Nanobody design against a bacterial antibiotic biosynthesis monooxygenase

The target was a bacterial antibiotic biosynthesis monooxygenase: MSEQKVDVVAHLNAKPGCEDQLRRVLESFVGPTRQEDGCIRYDLFVDLDHPNRFTFIEEWASRNALEKHGQSAHIQEGRKHFPDLLGDPAWVQVAVRIL

The starting nanobody, numbered sequentially along its chain, was: QVQLQESGGGLVQAGGSLRLSCAASGQTFGVTGMGWFRQAPGKEREFVALINLYWDLTYYADSVQGRFTISRDNAETTVYLQMNSLKPEDTAVYYCAAFTGRRGLEPGGVDYWGQGTQVTVSS

Every structure and binding outcome here came from prediction rather than measurement.

In round one, the binder was changed from T to N at position 32, in CDR1, and it scored far below the starting design. T32 had rested against target V92 and hydrogen-bonded to its backbone. With asparagine, the binder could not be placed reliably, which suggested that being polar was not enough here.

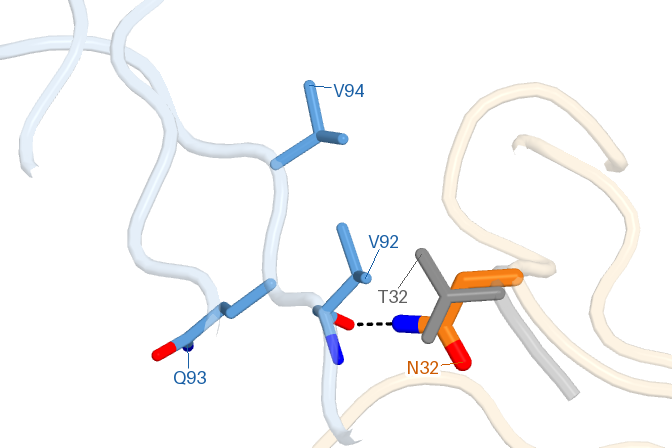
T to N at position 32 near target V92, Q93 and V94, with the old side chain gray, the new one orange and target residues blue. In every panel, a dashed line is a polar contact in that particular model; only those that persist from model to model count as bonds in the text.

Round two combined T to Y at position 32 with D to Y at position 56, in CDR2, and ranked far lower. It replaced both the threonine at target V92 and an aspartate that had formed a salt bridge with target R79. No convincing complex emerged, and either change could have been responsible.

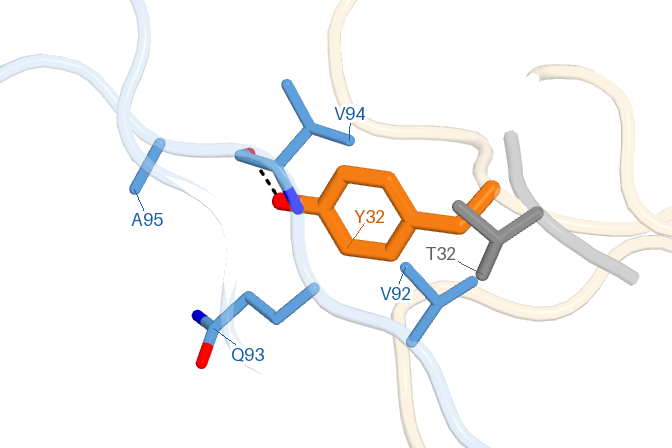
T to Y at position 32, near target V92, Q93, V94 and A95.

Round three changed G to S at position 30, in CDR1, and G to A at position 109, in CDR3, and was predicted to improve binding. Neither position touched the target consistently before or after, although binder F99 gained a contact with target W91. Replacing flexible glycines may have steadied the loops, but the contacts did not show which change mattered. Both were carried forward into the parent sequence, the best design so far.

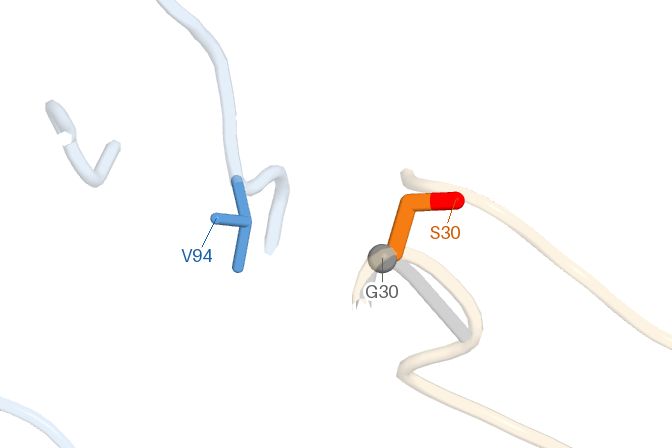
G to S at position 30, with target V94.

In round four, L to V at position 50, in CDR2, and R to S at position 103, in CDR3, scored about level with the parent sequence. The smaller V50 kept target P89 but lost W91. S103 traded arginine's packing against target H11 and W91 for a hydrogen bond to the backbone of target A90. Neighbouring contacts shifted too, and gains may have offset losses. Neither change was kept.

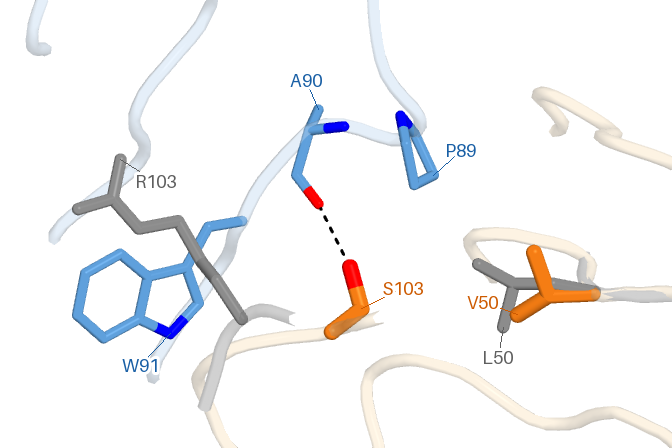
R to S at position 103 and L to V at position 50, near target P89, A90 and W91, with the old binder overlaid on the new pose.

Round five, T to I at position 32 with G to P at position 104, in CDR3, came out far behind in the prediction. The binder's placement became uncertain. Isoleucine lacked a hydroxyl to bond with target V92, while proline may have distorted the loop where G104 had grazed target W91.

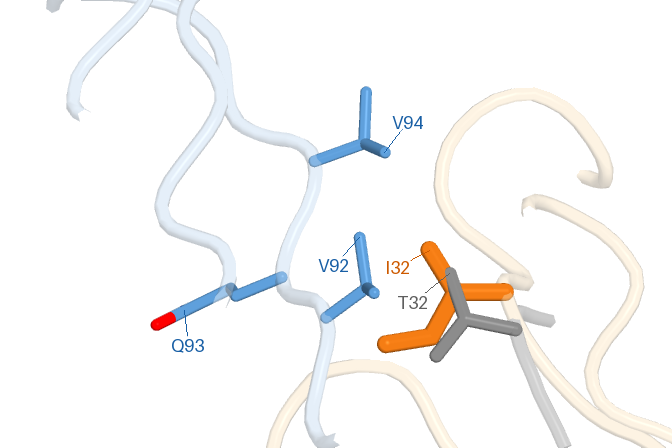
T to I at position 32, beside target V92, Q93 and V94.

Round six changed R to W at position 103 and ranked lower than the parent sequence. The tryptophan gave up target H11, lay against P89, A90 and W91, and hydrogen-bonded to the A90 backbone. Binder R102 also gained target W91, but binder L50 and L105 lost target P89, and binder F99 lost W91. The large ring seemed to make its contacts at its neighbours' expense.

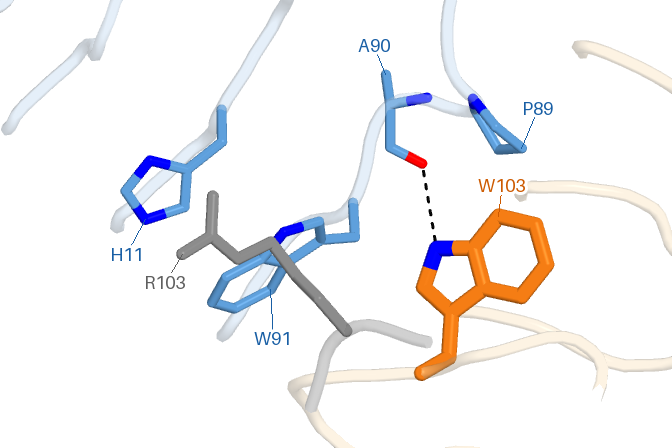
R to W at position 103, with target H11, P89, A90 and W91.

In round seven, R to I at position 102, in CDR3, was predicted to impair binding. The arginine had only brushed target W91, whereas the backbone of I102 hydrogen-bonded to W91 and to the backbone of target V92. Elsewhere, binder F29 lost target V94, binder F99 lost target W91, and binder Y59 lost its bond to the target's A90 backbone. Those losses apparently outweighed the new bonds.

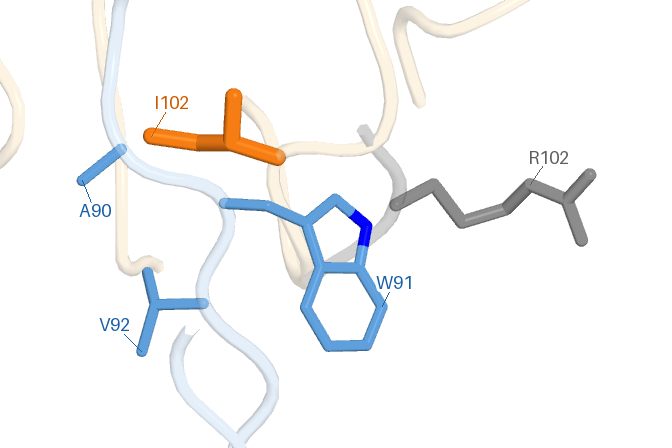
R to I at position 102, near target A90, W91 and V92, with the old binder overlaid on the new pose.

Round eight changed F to K at position 29, in CDR1, and scored far below the parent sequence. The ring had lain against target R63, E67 and V94, and lysine gave no dependable pose. Although two of those partners were charged, the patch probably suited a broad nonpolar surface better than a flexible positive side chain.

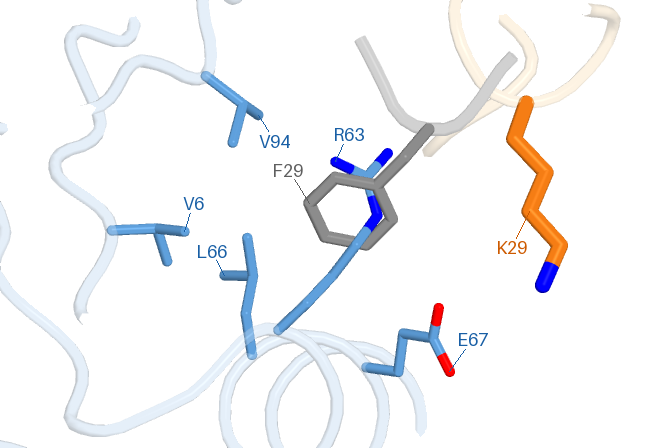
F to K at binder position 29, with target V6, R63, L66, E67 and V94.

Round nine, L to F at position 50, left the ranking essentially unchanged. Phenylalanine met target P89 and W91 just as leucine had, so the ring seemed to fit without adding anything. The parent sequence kept L50.

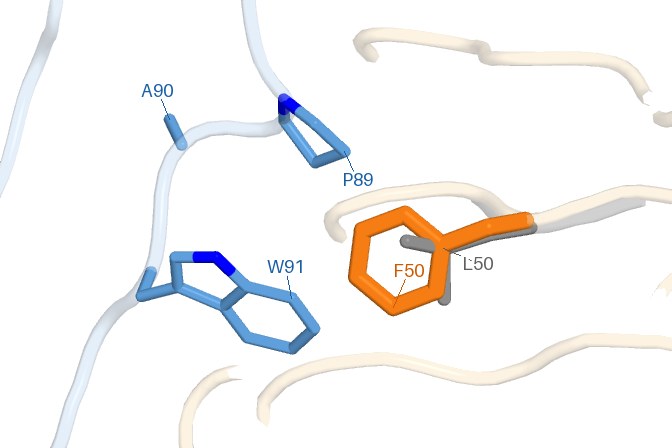
L to F at position 50, beside target P89, A90 and W91.

In round ten, N to I at position 52, in CDR2, came out ahead in the prediction. Asparagine had hydrogen-bonded to the backbone of target A90, while isoleucine nestled against both A90 and W91. Covering this nonpolar surface appeared to be worth more than the bond, even though binder L105 lost target P89. I52 joined S30 and A109 in the parent sequence.

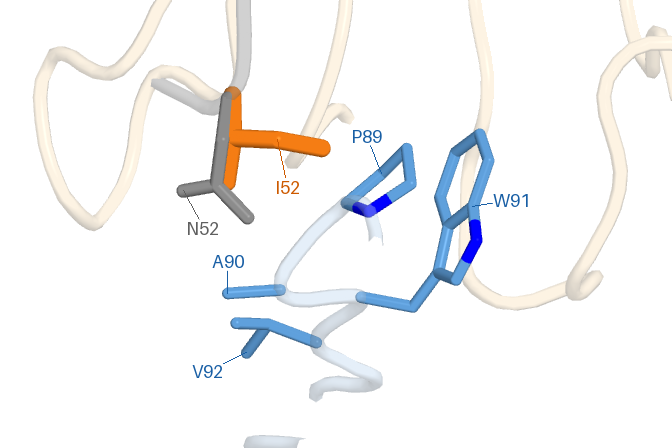
N to I at position 52, with target P89, A90, W91 and V92.

Round eleven paired Y to T at position 59, in CDR2, with L to M at position 105, in CDR3, and ranked far lower. Y59 had covered target D88 and P89 and bonded to the A90 backbone, and binder L105 had touched target W91. The variant had no reliable placement. Threonine was plausibly too short to stand in for tyrosine, though methionine may also have contributed.

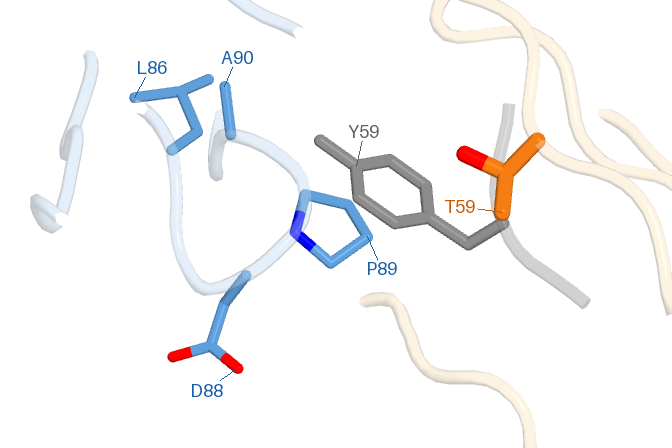
Y to T at position 59, near target L86, D88, P89 and A90.

In round twelve, Y to D at position 54, in CDR2, was predicted to impair binding severely. The tyrosine had hydrogen-bonded to target E58 while leaning on L66 and V92. Aspartate yielded no credible complex, probably because it removed the ring and would have brought a negative charge toward E58.

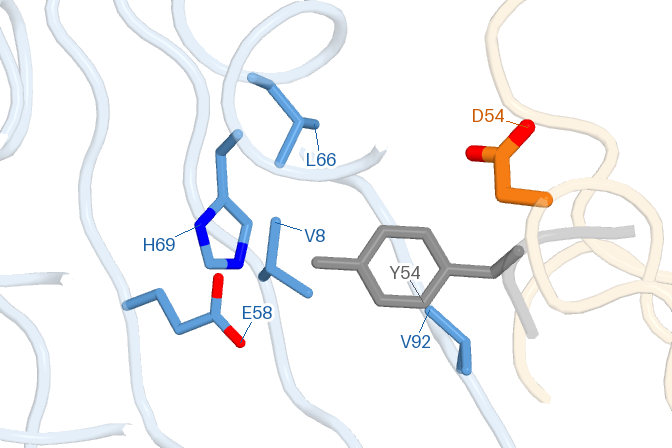
Y to D at position 54, among target V8, E58, L66, H69 and V92.

Round thirteen changed F to L at position 99 and R to Y at position 102, both in CDR3, and scored far below the parent sequence. L99 still reached target W91, and Y102 settled against target H11 and W91, while binder R103 lost those same partners. Tyrosine may have displaced its neighbour, but that exchange hardly explained so large a drop.

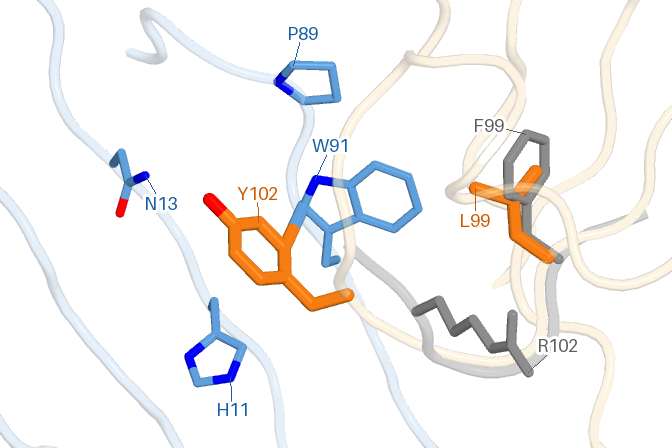
R to Y at position 102 and F to L at position 99, with target H11, N13, P89 and W91.

Round fourteen, L to G at position 57 and Y to W at position 59, both in CDR2, fell far behind in the prediction. No clear binding arrangement was found. Glycine removed the side chain that had covered target F82 and P83, and tryptophan may have been unable to copy tyrosine's fit along target D88, P89 and A90. The two effects could not be separated.

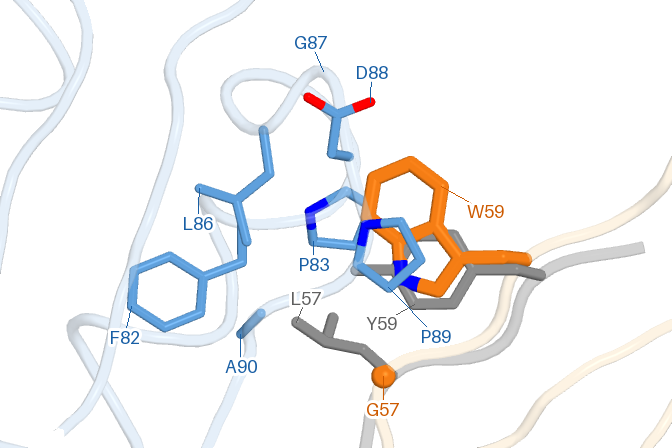
Y to W at position 59 and L to G at position 57, near target F82, P83, D88, P89 and A90.

In round fifteen, T to V at position 32 and W to I at position 55, in CDR2, together ranked far lower. W55 had spanned the target's L12, F29, F82 and A90, with its backbone bonded to target R79. The new pose was uncertain. Isoleucine may have underfilled that hydrophobic site, and valine kept threonine's shape but lacked the hydroxyl for target V92, so neither could be blamed alone.

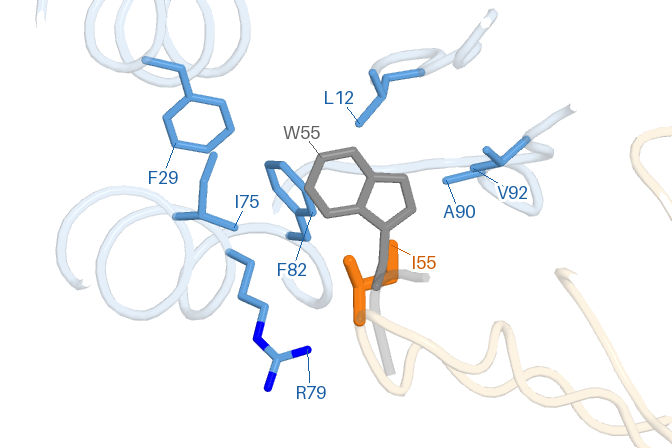
W to I at position 55, among target L12, F29, R79, F82 and A90, with the variant overlaid on the earlier pose.

Round sixteen changed D to N at position 56 and L to V at position 57, and scored far below the parent sequence. By then D56 only skimmed target R79, as did N56. The shorter V57 held target F82 but lost P83. New contacts appeared, including a hydrogen bond from binder Y54 to target H69, but binder L50, W55 and R103 lost target W91, F29 and H11, respectively. The pair seemed to disturb packing well beyond their own positions.

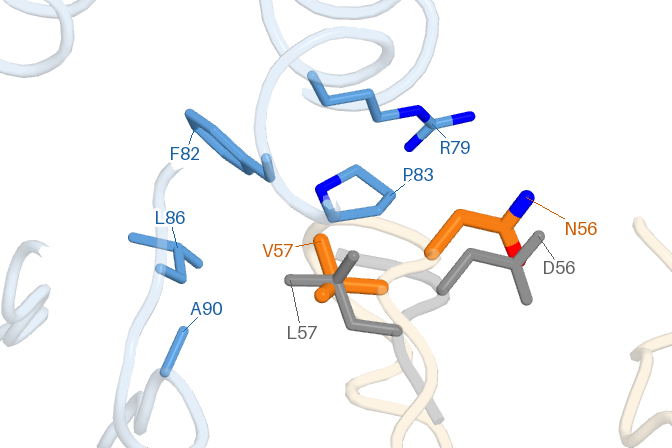
L to V at position 57 and D to N at position 56, with target R79, F82, P83, L86 and A90.

In round seventeen, F to L at position 29 with G to I at position 104 was predicted to impair binding greatly. Binder F29 had rested on target R63 and V94, and G104 had lightly touched target W91. The variant could not be positioned with confidence, perhaps because leucine covered less surface, or because isoleucine crowded the loop.

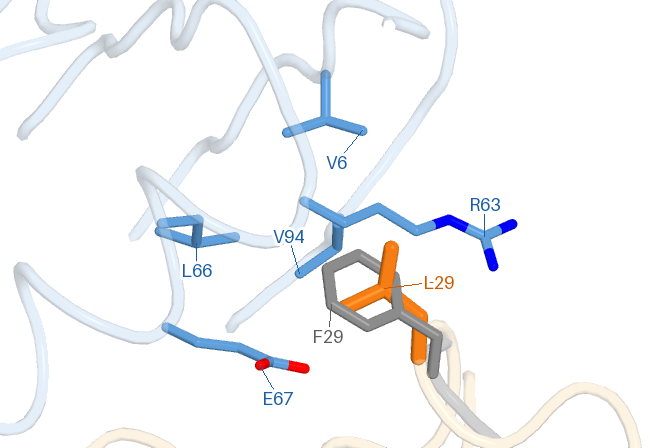
F to L at binder position 29, near target V6, R63, L66, E67 and V94.

Round eighteen, L to W at position 50, came out far behind in the prediction. Leucine's fit against target P89 and W91 gave way to an unreliable pose. Since phenylalanine, and valine in a pair of changes, had been tolerated, tryptophan probably exceeded the available room, though those rounds had preceded I52.

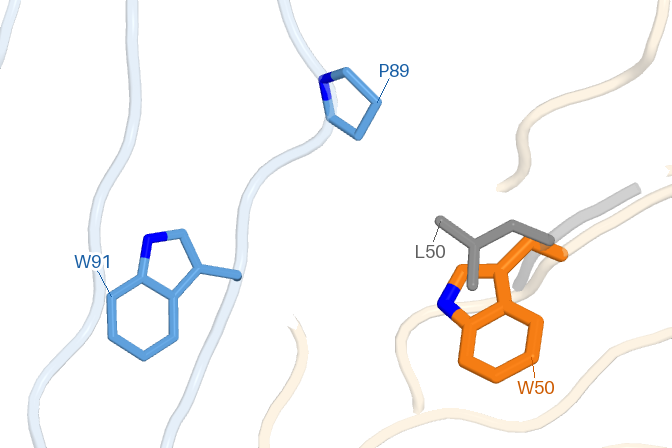
L to W at position 50, beside target P89 and W91.

Round nineteen changed R to L at position 103 and ranked far lower than the parent sequence. Arginine had lain along target H11 and W91, and leucine left the binder without a convincing placement. Serine and tryptophan had each found a hydrogen bond here and fared less badly, so a purely hydrocarbon side chain may have been a poor match.

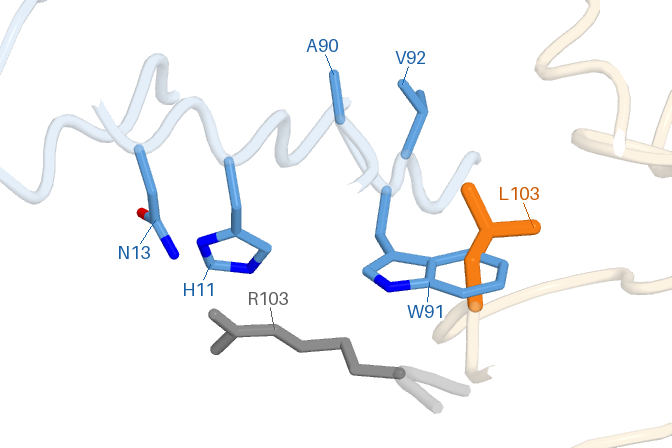
R to L at position 103, near target H11, N13, A90, W91 and V92, with the variant overlaid on the earlier pose.

The best design overall carried G to S at position 30, N to I at position 52 and G to A at position 109. It ranked far higher than the start, and its interface was predicted with moderate confidence. Its sequence was: QVQLQESGGGLVQAGGSLRLSCAASGQTFSVTGMGWFRQAPGKEREFVALIILYWDLTYYADSVQGRFTISRDNAETTVYLQMNSLKPEDTAVYYCAAFTGRRGLEPGAVDYWGQGTQVTVSS

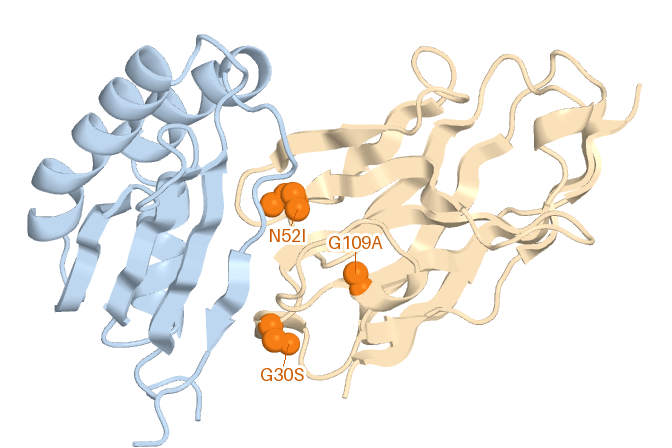
The whole final complex, with the target pale blue, the binder pale orange and the side chains that differ from the start as orange spheres.

What, then, did this target want from a binder? The predictions favored nonpolar cover over target P89, A90 and W91, with isoleucine at binder position 52 and a hydrophobic side chain no larger than phenylalanine at 50. Binder F99, R103 and L105 completed the packing around W91. Serine at 30 and alanine at 109 were favored as a pair, without steady contacts of their own.

The predictions also favored keeping binder T32 for the backbone of target V92, the ring of binder F29 for target R63 and V94, and binder Y54 for packing and a hydrogen bond to target E58. Binder W55 in the hydrophobic site, L57 on target F82 and P83, and Y59 along target D88 to A90 looked worth preserving too, as did binder G104, although these were only changed in pairs. The predictions argued against swapping the rings at binder 29 and 54 for charges, against tryptophan at 50, isoleucine at 102 and leucine or tryptophan at 103, and against assuming that a new contact would repay whatever its neighbours lost.